# A minibinder and its variants against an N-acetyltransferase domain

The starting design is an 80-residue minibinder that lays two helices against an N-acetyltransferase domain-containing protein from Alphaproteobacteria.

Target sequence: MYRIREVDGHDDEIADTLTDLHRLTFFDGASIPEFDWGHWWLAFQETIPVAFAGVVPSKRAFNAGYFCRVGVLKKHCGNALQLRLMRALETRARDNGWTCIISDTTDNLASANNFIRAGYRLYRPQYPWAWPNTLYWRKSIRRKRIK

Starting binder sequence: SYEDLSPDEKEAVKYANRIRILQRVINTSDDPEDKAIAAELAQQNAALLRAHLKKNGLKAFVKLEFSGGGKTAKFTFELQ

Predicted structure:
Amino acid sequence: MYRIREVDGHDDEIADTLTDLHRLTFFDGASIPEFDWGHWWLAFQETIPVAFAGVVPSKRAFNAGYFCRVGVLKKHCGNALQLRLMRALETRARDNGWTCIISDTTDNLASANNFIRAGYRLYRPQYPWAWPNTLYWRKSIRRKRIK
Amino acid sequence: SYEDLSPDEKEAVKYANRIRILQRVINTSDDPEDKAIAAELAQQNAALLRAHLKKNGLKAFVKLEFSGGGKTAKFTFELQ
């Protein structure tokens, strides 16, 4: 049984946990993010953190989130954890009033398939920001009704 | 296994994986624009893959097919 929790990246123990999961899931030279900016989640099996995700305000699109990180430990893949993390991230994006979430993948087939399953669509940004041959994804976020 | 591949073989697999992603977009989307973007990128990555294989003397089977006027795609890639 897995539990997903939005966490506070200002907490040193949380930041260390996110750093450890990043090191265990990113092998392509991606830098360790600043966890005190944006929104971050951990997935737990009981008390053991096994996956994480993060979204930051986009520098590339007005009123949008940039889904910048997701990592699931290999032993815990195949349990829909990335999709559950993406759902939590989408709820936060709606609460923030963002109109879309953007992201990118290179060659990770499993991650890209989860983007497709989560309803993200390929697009070509006017000014691509990542490595050549990067695939760019965008999902429109339905606005919350005004209360 | 992937771990046993040379760096050049790993690079070929990365191109192939991008094409597999694009194949899935083509085969699962009901939006003609999604299909068109994905098909263009798939053809570009297939050309890059073939150029990479030739430059590095790698032997592989590579086939990218479109059916139904671009409604579906099939990609096959096998390193020897």

On binder helix 1, Ile21, Leu22 and Val25 cover a hydrophobic target patch formed by Leu109, Ala112, Ile116, Leu122, Leu135 and Trp137. Earlier in that helix, Lys14, Asn17 and Arg18 gather around target Asp107. From the connecting loop and helix 2, Asp31 and Asp34 form salt bridges with target Arg121, while Glu40 pairs with target Arg124.

All structures and outcomes here are computed predictions, and none has been checked by experiment. Every edit is to the binder, and each design is built on and compared with the current lead, initially the starting design.

## Helix 1 and the neighboring face of helix 2

Design 1 puts glutamine in place of both Val25 and Glu40, and the calculation strongly disfavors it. In the current lead, Val25 nestles against target Ile116, Leu122 and Trp137, and Glu40 pairs with target Arg124. The variant has no reliable pose. A polar amide on the hydrophobic patch and a lost salt bridge are both plausible costs, but they cannot be separated.

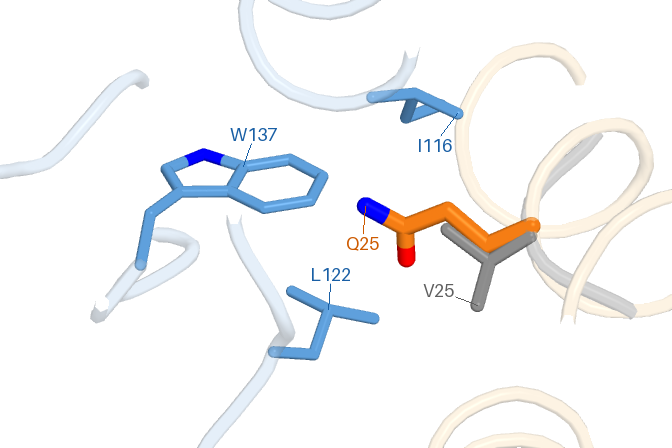
Glutamine (new side chain, orange) in place of Val25 (old, gray), laid onto the earlier design's pose, with target Ile116, Leu122 and Trp137 in blue. Each close-up shows one of several predicted models, with close polar atoms joined by dashes; the discussion ignores those that don't recur across predictions.

Design 2, with serine in place of Arg24 and glutamine in place of Ile37, is expected to hurt. Arg24 rests against target Asn113 and Ile116, while Ile37 on helix 2 grazes target Leu122 and Arg124. The variant cannot be placed with confidence. Either edit may remove useful nonpolar surface, and the starting design remains the current lead.

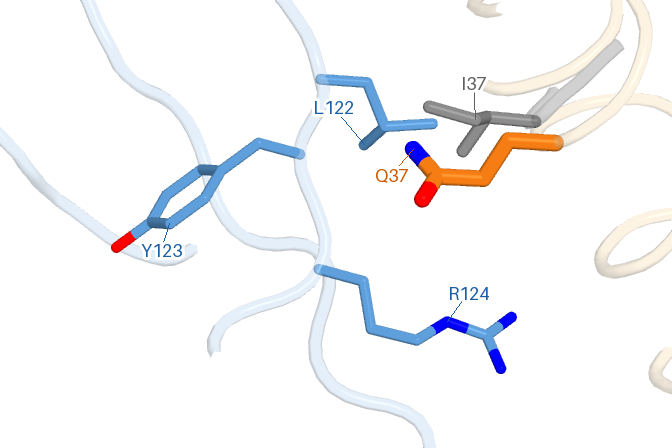
Glutamine in place of Ile37, with target Leu122, Tyr123 and Arg124.

In design 3, isoleucine in place of Arg18 is predicted to be advantageous. The arginine lies against target loop residues Thr106, Asp107 and Asn133. Isoleucine keeps Asp107 and Asn133 but trades Thr106 for Leu135, which suggests that a compact hydrophobic side chain extends helix 1's coverage of the nonpolar patch. This design becomes the current lead.

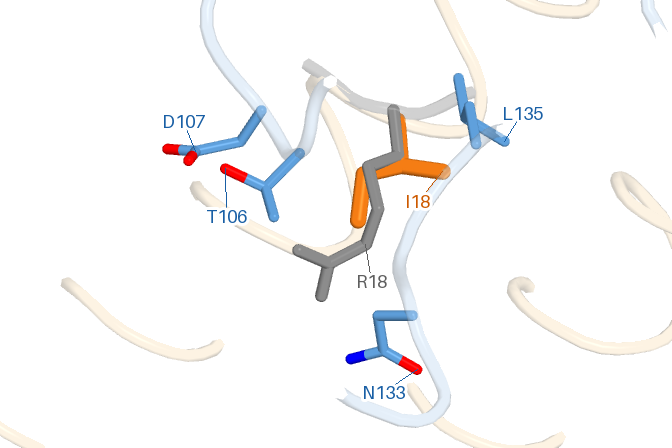
Isoleucine in place of Arg18, with target Thr106, Asp107, Asn133 and Leu135.

Design 4 has phenylalanine in place of Leu22 and is predicted to be severely damaging. Leu22 meets Leu135 on a target strand, and no dependable pose emerges with phenylalanine. Both side chains are hydrophobic, so the ring's size or shape is the likelier problem.

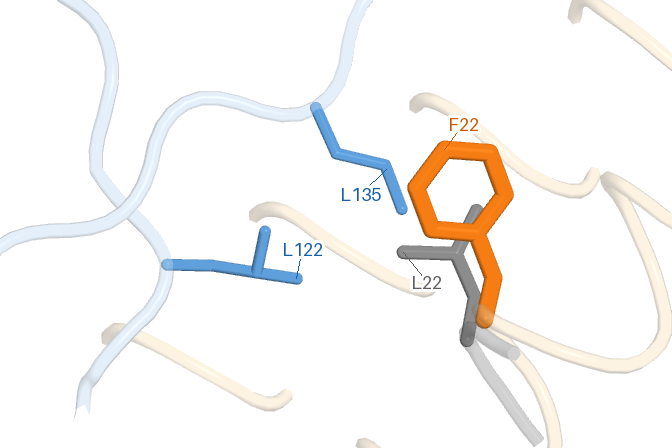
Phenylalanine in place of Leu22, with target Leu122 and Leu135.

Glutamate in place of Asp8, design 5, is predicted to be tolerated. Neither acid makes a lasting target contact from this site early in helix 1, which fits the lack of change. The current lead keeps Asp8.

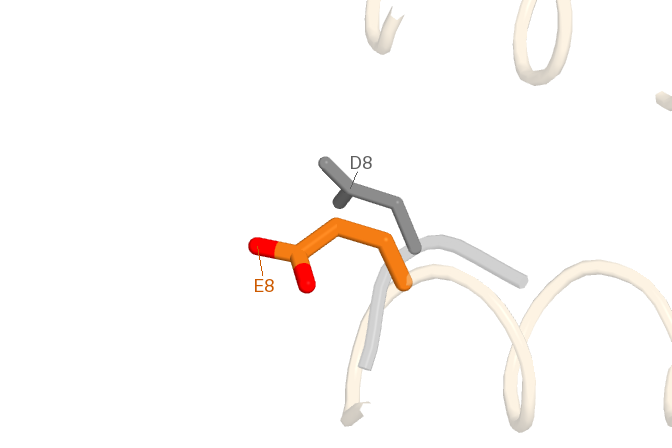
Glutamate in place of Asp8, with no target residue near enough to draw.

## Helix 2 beside target Leu122 and Arg124

Design 6 sets phenylalanine in place of Ala38 and is expected to hurt badly. Alanine only brushes target Leu122, and the variant has no trustworthy placement. A light contact need not mean spare room: the ring may crowd the target or the binder's own helices.

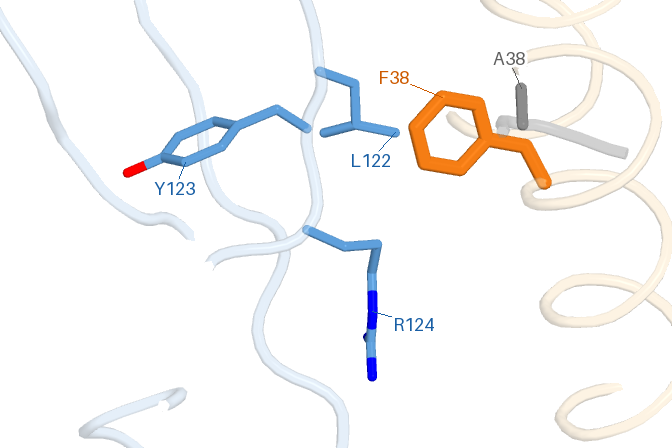
Phenylalanine in place of Ala38, with target Leu122, Tyr123 and Arg124.

Design 7, glutamine in place of Leu41, is neither favored nor disfavored by the calculation. Leucine skims target Arg124 and Leu135, and glutamine adds equally faint contacts with Leu122 and Thr134. Binder Ile37 also settles against target Leu122, and binder Asp34 hydrogen bonds to that residue's backbone. These gains bring no net benefit, so Leu41 stays.

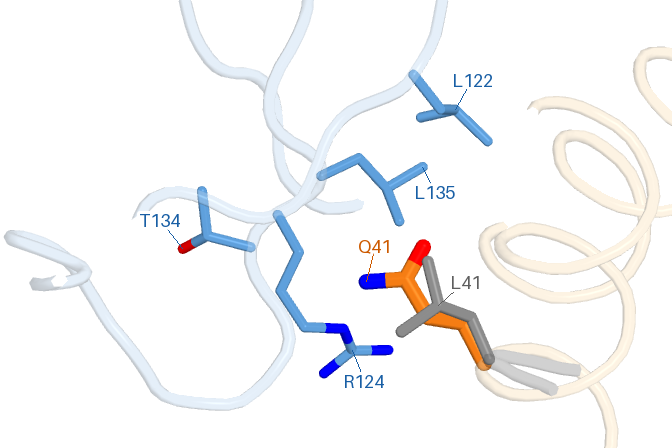
Glutamine in place of Leu41, with target Leu122, Arg124, Thr134 and Leu135.

With isoleucine in place of Ala38, design 8 is strongly disfavored. Alanine's light touch on target Leu122 gives way to an uncertain pose. Even a side chain smaller than phenylalanine appears too bulky, and beta branching may also suit the helix less well.

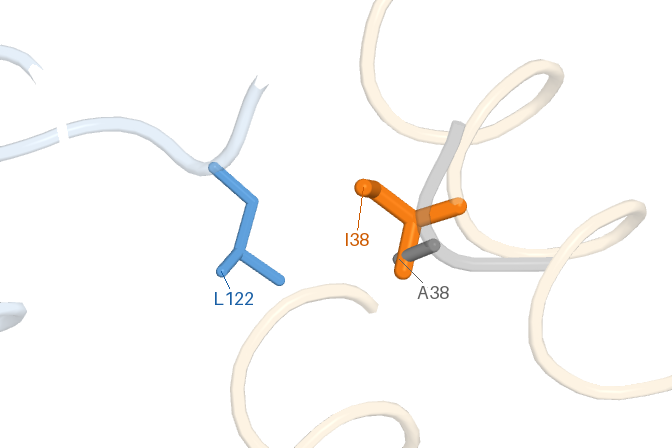
Isoleucine in place of Ala38, with target Leu122.

Design 9 uses leucine in place of Ile37, an edit expected to help. Isoleucine just reaches target Leu122, whereas leucine sits firmly against both Leu122 and Tyr123. Moving the branch farther from the backbone probably lets the same hydrophobic volume fit this target loop better. The current lead now carries Ile18 and Leu37.

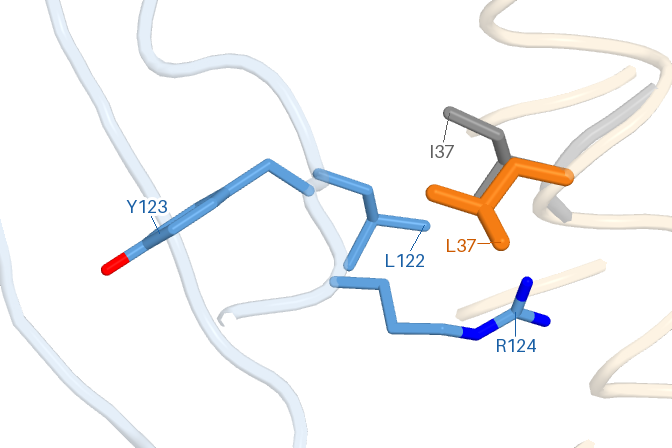
Leucine in place of Ile37, with target Leu122, Tyr123 and Arg124.

## The hydrophobic patch and its borders

Design 10 combines methionine in place of Ile21 with glutamate in place of Arg24, and is predicted to be very damaging. Ile21 sits centrally among target Asp107, Leu109, Ala112, Leu135 and Trp137, while Arg24 leans on target Ile116. No reliable pose results. Flexible methionine may fill the site poorly, or a carboxylate may be unwelcome beside Ile116, but neither edit is tested alone.

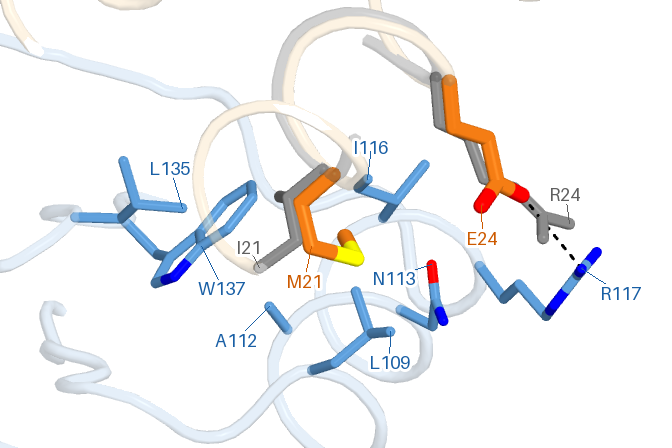
Methionine in place of Ile21 and glutamate in place of Arg24, with target residues including Leu109, Ile116, Leu135 and Trp137.

In design 11, tyrosine in place of Arg20 is expected to make little difference. Both side chains merely graze target Leu109, suggesting a peripheral position with loose requirements. The edit is not carried forward.

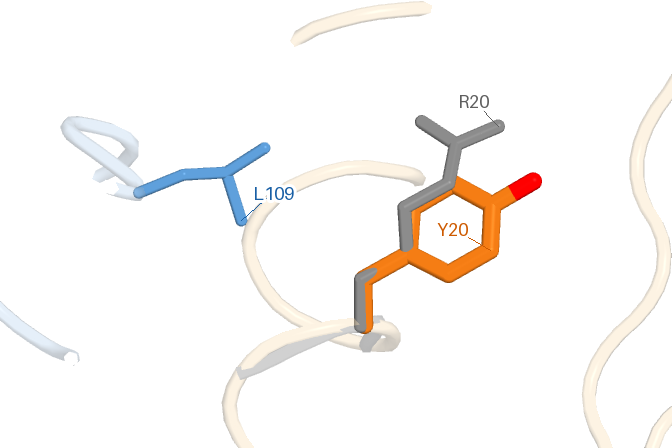
Tyrosine in place of Arg20, with target Leu109.

Design 12 puts isoleucine in place of Ala38, now alongside Leu37, and the calculation heavily disfavors it. Isoleucine touches target Leu122 as lightly as alanine does, but binder Leu37 shifts from Leu122 to target Arg124. The added bulk seems to displace a useful neighbor without improving its own contact.

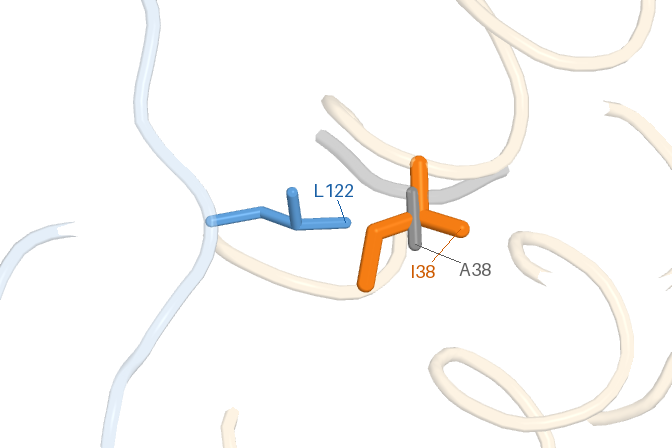
Isoleucine in place of Ala38, beside target Leu122.

Glutamate in place of Lys14 and methionine in place of Ala38 make design 13, which is expected to hurt greatly. Lys14 lies against target Asp107 and Ala38 near target Leu122, but the variant's placement is unresolved. Glutamate could repel Asp107, although the other results at position 38 suggest that methionine alone might account for the loss.

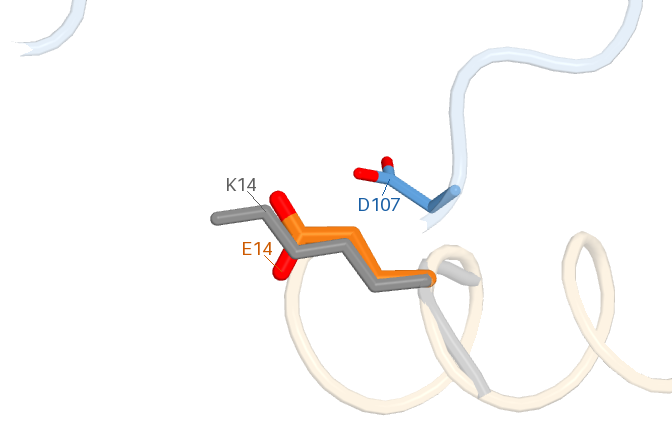
Glutamate in place of Lys14, laid onto the earlier design's pose, with target Asp107.

Design 14, aspartate in place of Leu41, is predicted to be highly damaging. Leucine lightly contacts target Arg124 and Leu135, and aspartate yields no credible pose despite the nearby positive charge. Since glutamine is tolerated, polarity alone is an unlikely cause. A short carboxylate may be costly to bury near Leu135, or aspartate may weaken helix 2.

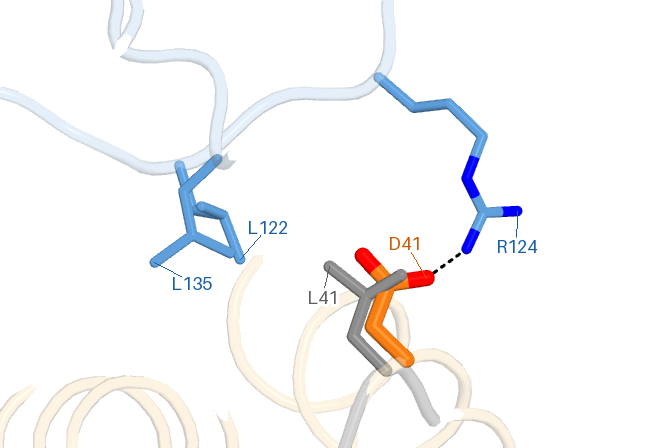
Aspartate in place of Leu41, with target Leu122, Arg124 and Leu135.

## The polar rim around target Arg121 and Asn133

In design 15, glutamate in place of Asp34 is favored by the calculation. The salt bridge to target Arg121 persists, and glutamate also lies against Arg121 and Leu122 and hydrogen bonds to the Leu122 backbone. Binder Leu37 gains contact with target Arg124. The extra methylene probably gives the reach to engage charge and backbone together, and Glu34 joins the current lead.

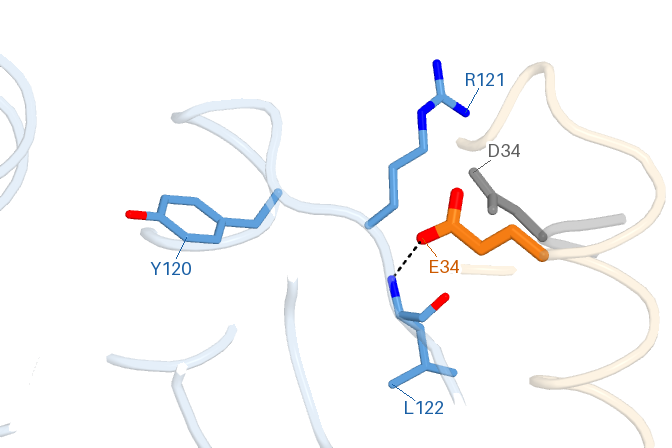
Glutamate in place of Asp34, with target Tyr120, Arg121 and Leu122.

Design 16 pairs tyrosine in place of Asp30 with phenylalanine in place of Asn45, and is predicted to be tolerated, without gain. In the binder loop, tyrosine gives up Asp30's salt bridge to target Arg121, while phenylalanine on helix 2 firms up a faint contact with target Asn133. Binder Arg24 gains a hydrogen bond to target Asn113, but binder Asn17 and Arg20 slip off target Leu109. Gains and losses may cancel, and neither edit is kept.

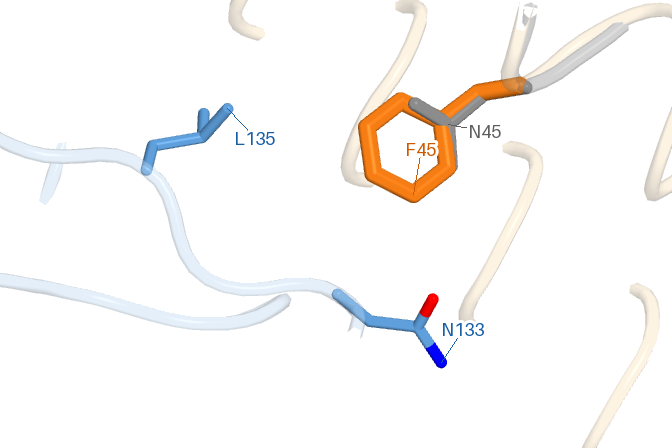
Phenylalanine in place of Asn45, with target Asn133 and Leu135.

Design 17, with threonine in place of Arg24 and glutamine in place of Leu48, is predicted to be advantageous. Threonine keeps the contact with target Ile116, lets go of Asn113 and removes a positive charge near target Arg117. Where Leu48 only brushes target Asn133, glutamine hydrogen bonds to it, as binder Asn45 now does, though Ile18 loses its contact there. Reduced repulsion, the new hydrogen bonds or both may be responsible. Both edits enter the current lead.

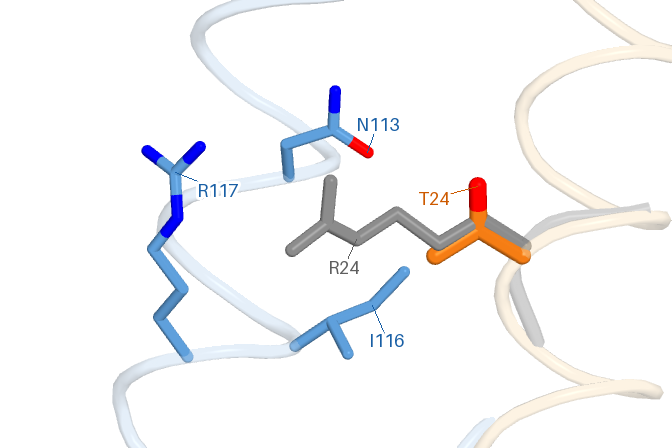
Threonine in place of Arg24, with target Asn113, Ile116 and Arg117.

## The whole interface

Design 17 is the best overall, and the calculation favors it over the start by a large margin. It carries Ile18, Thr24, Glu34, Leu37 and Gln48.

Final binder sequence: SYEDLSPDEKEAVKYANIIRILQTVINTSDDPEEKALAAELAQQNAAQLRAHLKKNGLKAFVKLEFSGGGKTAKFTFELQ

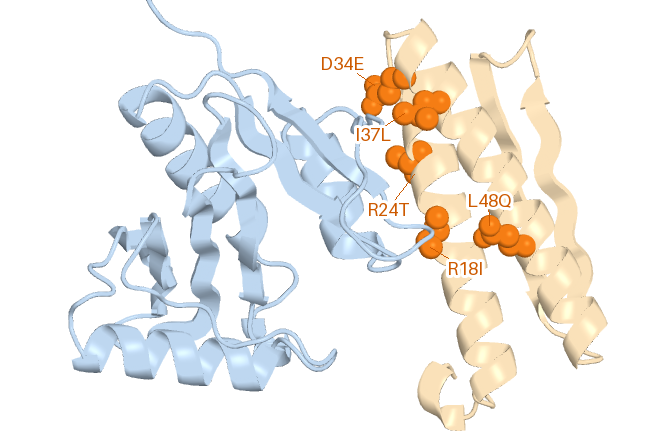
The final complex, with the target pale blue, the binder pale orange and side chains that differ from the start as orange spheres.

The predictions favor an aliphatic face on binder helix 1, with Ile18, Ile21, Leu22 and Val25 covering the target patch around Leu135 and Trp137. On helix 2, they prefer leucine at 37 along target Leu122 to Arg124, and glutamate at 34, long enough to reach both target Arg121 and the Leu122 backbone. Binder Asp30 and Glu40 complete the pairing with the target's arginines. Threonine at 24 beside target Ile116 and glutamine at 48 bonding to target Asn133 are favored as a pair.

The predictions argue against enlarging binder Ala38, or placing phenylalanine at 22 or aspartate at 41. Evidence from combined edits also cautions, less specifically, against polar side chains at 25 or 37, methionine at 21, acids at 14 or 24, and losing the charge at 40. Overall, they favor closely fitted hydrophobic side chains in the center, bordered by acids and amides that reach their target partners.